Scientist: The site on this Roadblock/LC7 domain-containing protein from Chloroflexota is mostly strand surface, where arginines lie among acidic and nonpolar side chains. How does an antibody Fv satisfy that mixture?

The target sequence: MSQLHQLVPLSDEMRGAQFTAFLGGPVPDGVRLGRYPTADEIRAAFGRLNESVRHMVQDKSGKSWSLAVMDGAHEALRIDARLRGQTEMLFTVSGDRHLLEALVAQLPRNCGSFLIMTDGQNPVIVTAEG

The starting heavy-chain and light-chain sequences: VH: QVQLQESGPGLVAPSQSLSITCTVSGFSLTEYIVNWVRQPPGKGLEWLGMIYGDGATSYNSALKSRLSISKDNSKSQVFLKMNSLHTDDTARYYCARQDTRSFGEWGQGTTVTVSS VL: DIVLTQSPASLSASVGETVTITCRASGNIGYLLAWYQQKQGKSPQLLVYYADDLADGVPSRFSGSGSGTQYSLKINSLQPDDFGSYYCQHSFSSYTFGGGTKLEIK

Predicted starting complex, target first:
């Protein structure tokens, strides 16, 4: 069954922080955000996992985009990014948590670490190593 | 300019099949998901299913056994087929383009009446 | 299978009033919620996406809010053109609509 996640880029100073945040709430207070990956970087990371992006759409303002990787007729992972306010990018993800963790590991190293908050599970931190 | 227009049979007998065509312009069917939605008279909206740019489909689980969505990218047409009709299938049928996760562009809809 | 419960089912209000329509999800949908307006005899029109982003051309007197399982659409200073039906829709696991809210002039 597909799971709901939130993906939060973390600055290096947040390494070792303890997170008790849960999905559906705001980004925890005191989080310092890291660099946002671009849609192209995510597509390339899927390529390194031998996954093809099968759907990518931007709204006409460029403020949001969505991409999906398919497993047959089902979305194995779908990433929605949207600009909230003027500077914050929110990443909502639906799909398999292990595939999401693998994707993050394939992102460029200068993306640093990411907090993954999954509905009904403990949060984890995964570091980009691509 | 993005446009969608549905064309269907109007009146269909019970137990027969329904076929509706959605003709689009102003965007490529290879780049956008198109959704089908229906609305019985005086009732709410019901999502039926969708077709992805690459041709993959997904359906409302309650209706999945009776639905088929297909398309012809070169003709800019999306097709909805529904089998084994009964009078509860009387509705206005819409196609809509999905932007990211929402339906930003809708056709005007076409009414289908299932009656003997 | 996530169910959306819209309330109220119908609402009477006067021009100039402020109204709030709610949509409750049976499970977390992570801001993947849209609001649509449908006037009598017309197609639905997108008002709000990602819970709180206004679609292009929608007046700023409309606003969406919420997170997790609780979402709202607020309409400030109702205008005659605002009367009609309103639907929420989640897009997390399927593309299910709420039951609708009919907004009528008092």

Colleague: It has to cover nonpolar patches while finding partners for the charges it buries. All structures and changes in binding here are computed, not measured. Numbering runs sequentially along each chain, with no antibody scheme. Each step is compared with the template, the best design so far.

Scientist: What happens with light-chain I29W and Y50S together?

Colleague: Predicted binding is greatly reduced. Ile29 in CDR-L1 only grazes the target's Leu4, whereas Tyr50 in CDR-L2 lies against its Asp80 and Arg82 and hydrogen bonds to both. The variant cannot be placed reliably on the target. Added bulk or the missing ring could be responsible.

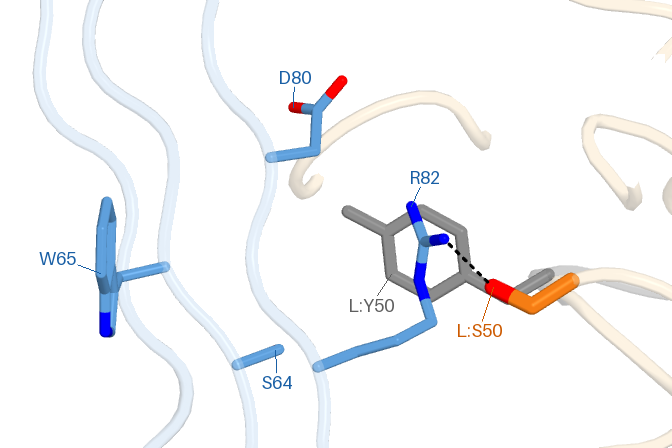
Light-chain Y50S near target Ser64, Trp65, Asp80 and Arg82, with the old side chain gray, the new one orange and target residues blue. Dashes in these pictures mark polar contacts in a single prediction; the text counts only contacts that most of the models share.

Scientist: And light-chain G30S, in CDR-L1?

Colleague: It ranks far worse. Gly30 sits lightly by the target's Leu4 and Thr92. Serine meets Leu4 and hydrogen bonds to target Gln6, but light-chain Asn28 loses its own contact with Leu4. Perhaps the loop needs glycine's compactness or backbone freedom more than another hydrogen bond.

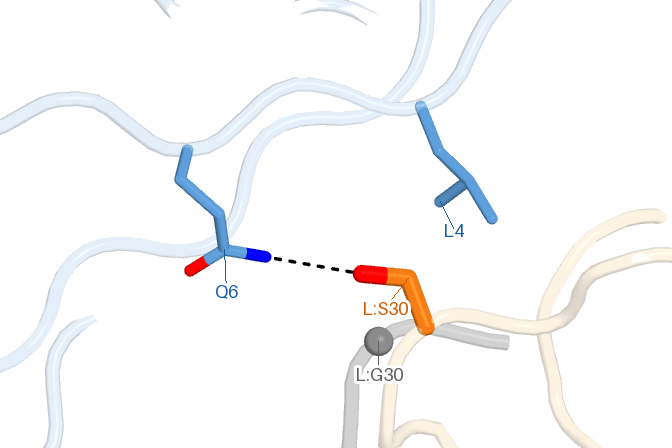
Light-chain G30S with target Leu4 and Gln6.

Scientist: What does light-chain D52S do in CDR-L2?

Colleague: That design is much less likely to bind, by the model. Asp52 forms salt bridges with the target's Arg82 and Arg84, while serine finds no lasting partner. Other contacts go too, including light-chain Tyr50's hydrogen bond to target Asp80. The carboxylate seems to anchor the loop against these arginines.

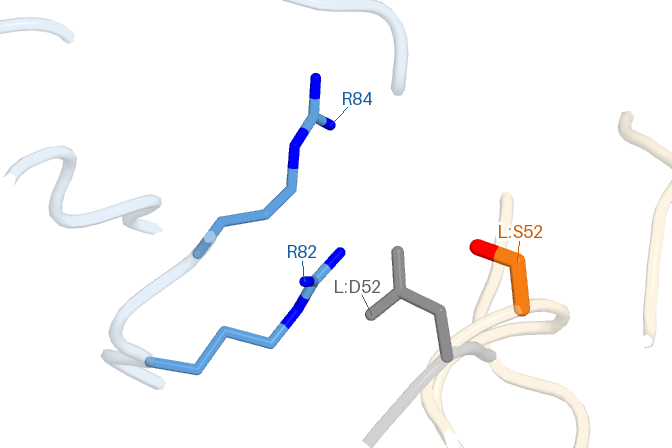
Light-chain D52S with target Arg82 and Arg84.

Scientist: How about heavy-chain Y52F, in CDR-H2?

Colleague: Predicted binding falls sharply. Tyr52 rests against the target's His55 and Met70 and hydrogen bonds to its Glu75. With phenylalanine, no dependable complex emerges. Only the hydroxyl is removed, which suggests that its bond to Glu75 matters greatly.

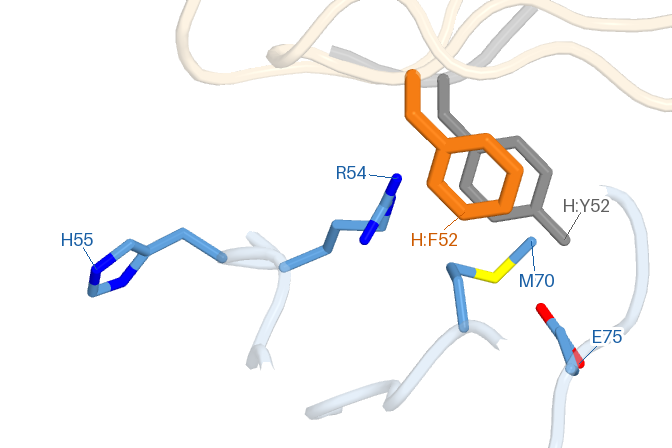
Heavy-chain Y52F with target Arg54, His55, Met70 and Glu75.

Scientist: What comes of heavy-chain Y32D with light-chain D53E?

Colleague: Predicted binding is essentially unchanged, so the template stays. Tyr32 in CDR-H1 brushes the target's Val57 and Gln58, and aspartate there makes no consistent contact. In CDR-L2, Glu53 keeps the salt bridge that Asp53 makes with target Arg82. Heavy-chain Asp99 also comes against target Asp59. Both substitutions appear tolerated, though their effects could cancel.

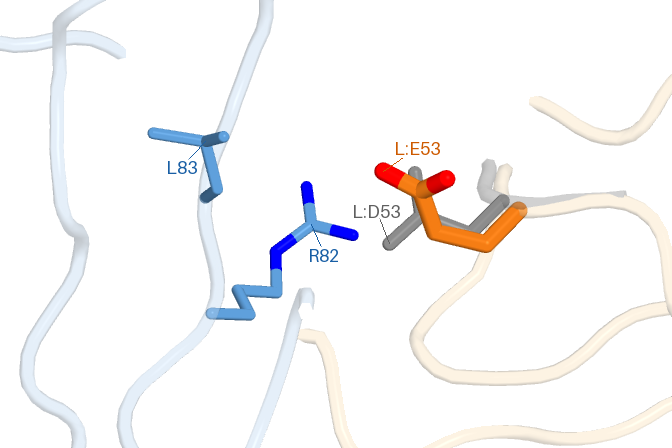
Light-chain D53E with target Arg82 and Leu83.

Scientist: And heavy-chain D99F, in CDR-H3?

Colleague: It ranks far below the template. Asp99 hardly reaches the target's Val57, yet phenylalanine leaves the complex without a trustworthy arrangement. So faint a contact doesn't explain this; the aspartate may help shape its own loop.

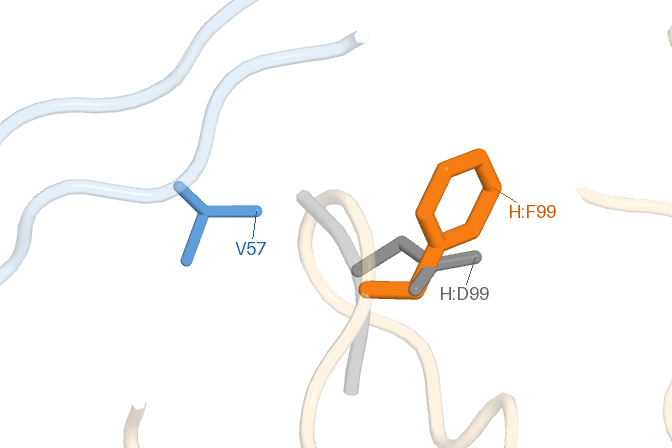
Heavy-chain D99F with target Val57.

Scientist: What about heavy-chain R101S with light-chain Y49H?

Colleague: Predicted binding is improved, and both are carried into the template. Arg101 in CDR-H3 makes a salt bridge with the target's Asp80 and a hydrogen bond to its Ser94, but also presses against its like-charged Arg78. Serine only skims Arg78 and Asp80. At framework position 49, tyrosine grazes target Asp59 and Ser64, and histidine just Ser64.

New backbone hydrogen bonds join heavy-chain Thr100 to target Ser66 and light-chain Gly30 to target Thr92. Light-chain Tyr31 settles against target Gly24, while light-chain Asp53 loses its salt bridge. Relief of charge repulsion is plausible, but neither substitution can be credited alone.

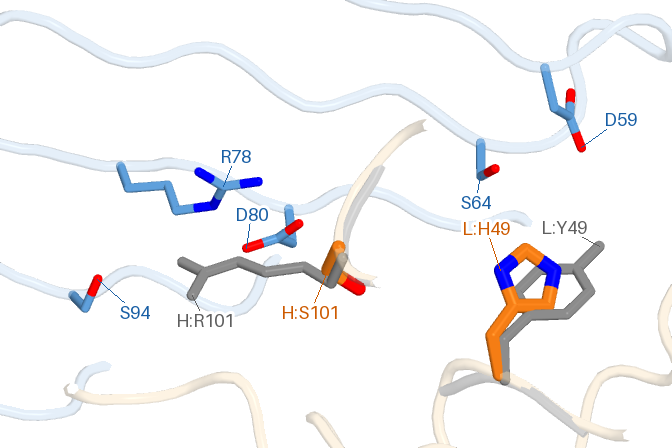
Heavy-chain R101S and light-chain Y49H with target Asp59, Ser64, Arg78, Asp80 and Ser94.

Scientist: How does heavy-chain T100A fare in CDR-H3?

Colleague: It ranks worse. Like threonine, alanine contacts the target's Ser64 and Trp65 and keeps a backbone hydrogen bond to its Arg78, but the one to Ser66 disappears. Threonine's side chain may hold the backbone in position for that bond.

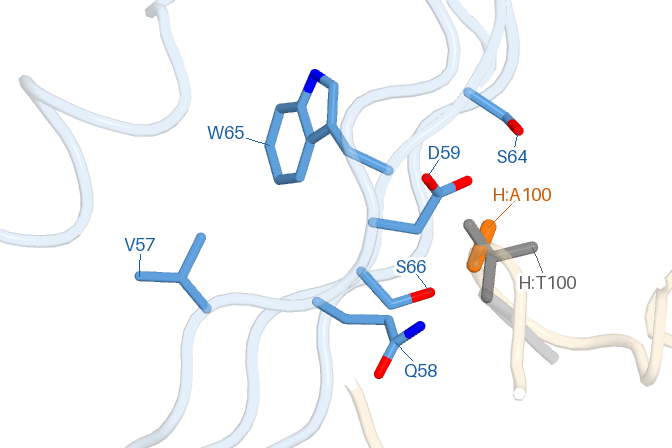
Heavy-chain T100A with target Val57, Gln58, Asp59, Ser64, Trp65 and Ser66.

Scientist: And heavy-chain D99N with light-chain N28R?

Colleague: Predicted binding drops steeply. Position 99 stays at the margin, by the target's Val57. In CDR-L1, Arg28 keeps asparagine's hydrogen bond to the backbone of target Leu23, and trades contact with Leu4 for a salt bridge to Asp119. Heavy-chain Thr100 loses its bond to target Ser66. Either substitution could be the cause, and the new salt bridge does not rescue the pair.

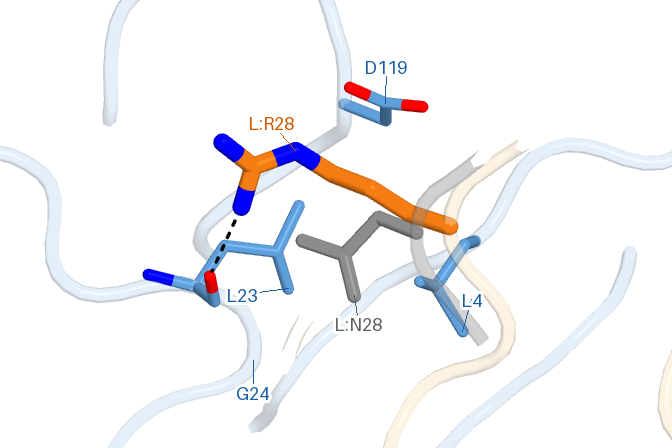
Light-chain N28R with target Leu4, Leu23, Gly24 and Asp119.

Scientist: What follows from heavy-chain S101K with light-chain Y31L?

Colleague: By the model, this design is far less likely to bind. Tyr31 in CDR-L1 covers the target's Gly24, Gly25, Arg84 and Leu90 and hydrogen bonds to Arg84. Leucine has neither the flat ring nor the hydroxyl, and lysine would restore positive charge near target Arg78. Either might hurt, but the predicted complex is too uncertain to show new contacts.

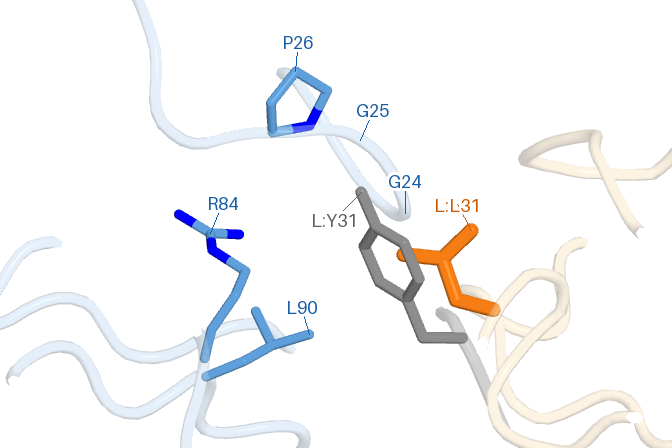
Light-chain Y31L with target Gly24, Gly25, Pro26, Arg84 and Leu90.

Scientist: What about heavy-chain Y52W and T100V?

Colleague: The pair ranks much worse. Trp52 lies against the target's His55, giving up tyrosine's contact with Met70 and hydrogen bond to Glu75. Val100 still meets target Ser64 and Trp65, but lacks the backbone bonds to Ser66 and Arg78. Light-chain Tyr50 also lets go of target Asp80. Each substitution removes a hydroxyl, which fits the earlier losses at these positions, though their shares cannot be separated.

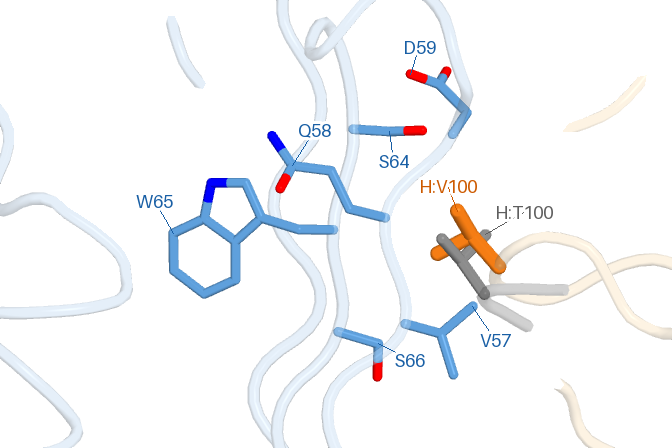
Heavy-chain T100V with target Val57, Gln58, Asp59, Ser64, Trp65 and Ser66.

Scientist: And light-chain Y50L?

Colleague: Predicted binding is reduced. Tyrosine spans the target's Ser64, Asp80 and Arg82, hydrogen bonding to Asp80. Leucine keeps only Arg82, which light-chain Asp53 now also leans on. This polar patch apparently needs tyrosine's reach and hydroxyl as well as nonpolar bulk.

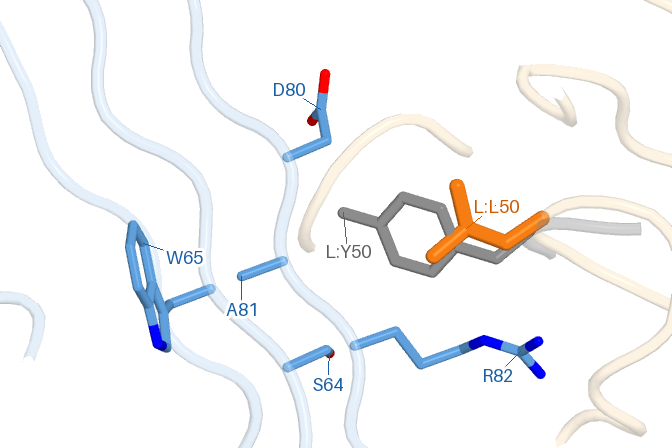
Light-chain Y50L with target Ser64, Trp65, Asp80, Ala81 and Arg82.

Scientist: What does light-chain D53G do?

Colleague: The design is more likely to bind, by the model, and becomes the template. Aspartate, no longer in a salt bridge, and glycine both make only glancing contact with the target's Arg82, so contacts don't explain the gain. Glycine may ease the CDR-L2 turn, or spare the cost of partly burying an unpaired charge.

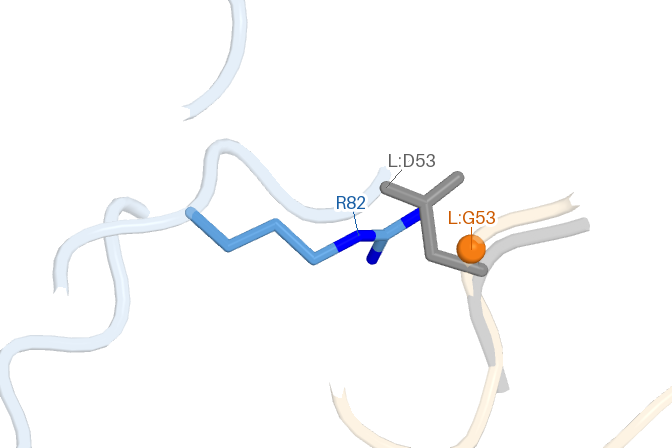
Light-chain D53G with target Arg82.

Scientist: How do light-chain Y31Q and Y50W fare together?

Colleague: They rank worse. Gln31 keeps a hydrogen bond to the target's Arg84, but loses the ring's cover of Gly24, Gly25 and Leu90 and the bond to Gly25's backbone. Trp50 spreads over target Asp80, Ala81, Arg82 and Thr92 without hydrogen bonding to Asp80. Heavy-chain Thr100 and light-chain Ser67 lose their bonds to target Ser66 and Gly24, respectively. Each replacement seems to do only part of tyrosine's job.

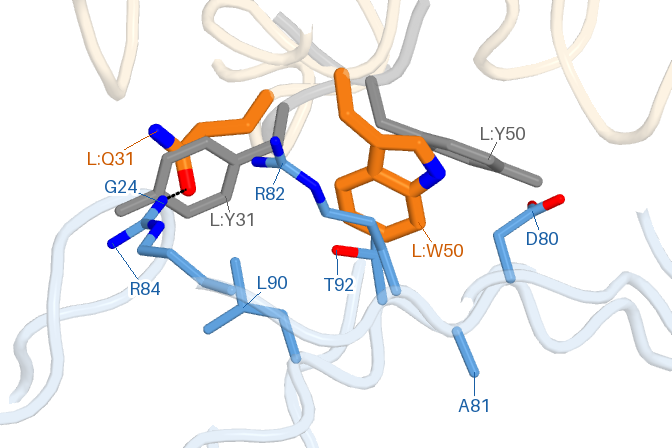
Light-chain Y31Q and Y50W with target Gly24, Asp80, Ala81, Arg82, Arg84, Leu90 and Thr92.

Scientist: And heavy-chain I33V, in CDR-H1?

Colleague: It lowers predicted binding. Isoleucine sits against the target's His55, which the shorter valine scarcely reaches, and heavy-chain Thr100 again loses its bond to target Ser66. The extra carbon probably helps seat the heavy chain.

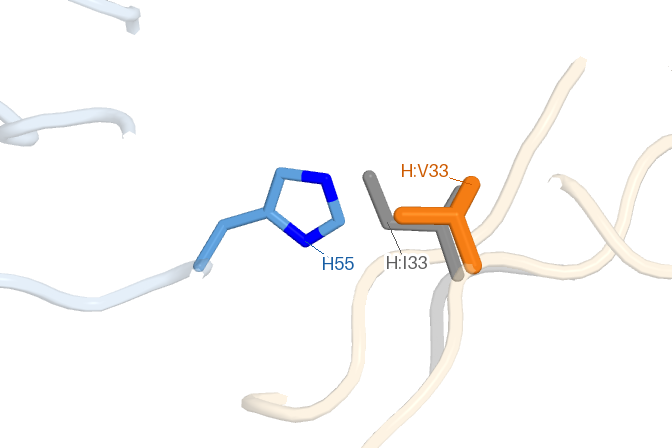
Heavy-chain I33V with target His55.

Scientist: Which design is best overall?

Colleague: The one carrying heavy-chain R101S and light-chain Y49H and D53G. It ranks better than the start, and its interface is predicted with confidence.

Its sequences: VH: QVQLQESGPGLVAPSQSLSITCTVSGFSLTEYIVNWVRQPPGKGLEWLGMIYGDGATSYNSALKSRLSISKDNSKSQVFLKMNSLHTDDTARYYCARQDTSSFGEWGQGTTVTVSS VL: DIVLTQSPASLSASVGETVTITCRASGNIGYLLAWYQQKQGKSPQLLVHYADGLADGVPSRFSGSGSGTQYSLKINSLQPDDFGSYYCQHSFSSYTFGGGTKLEIK

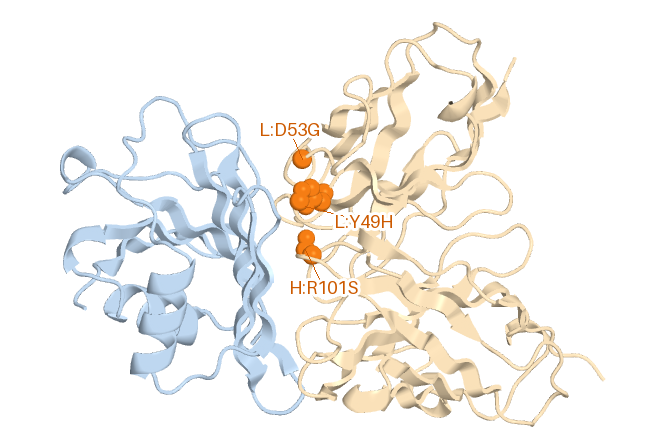
The whole final complex, with the target pale blue, the binder pale orange and side chains that differ from the start as orange spheres.

Scientist: So what does this target want from a binder?

Colleague: The predictions favor an acid at light-chain 52, facing the target's Arg82 and Arg84, and tyrosines that both cover surface and hydrogen bond: heavy-chain Tyr52 to target Glu75, light-chain Tyr50 to target Asp80 and, on less direct evidence, light-chain Tyr31 to target Arg84. They favor heavy-chain Thr100 along the target's Ser64 to Ser66, heavy-chain Ile33 against its His55, and glycine at light-chain 30 and 53. Heavy-chain Asp54 and light-chain Leu32 and Phe92 also make contacts, but are untested.

They argue against removing those hydroxyls, shortening heavy-chain Ile33 or replacing heavy-chain Asp99 despite its faint contact. More tentatively, they favor a small, neutral residue at heavy-chain 101, keeping positive charge away from the target's Arg78.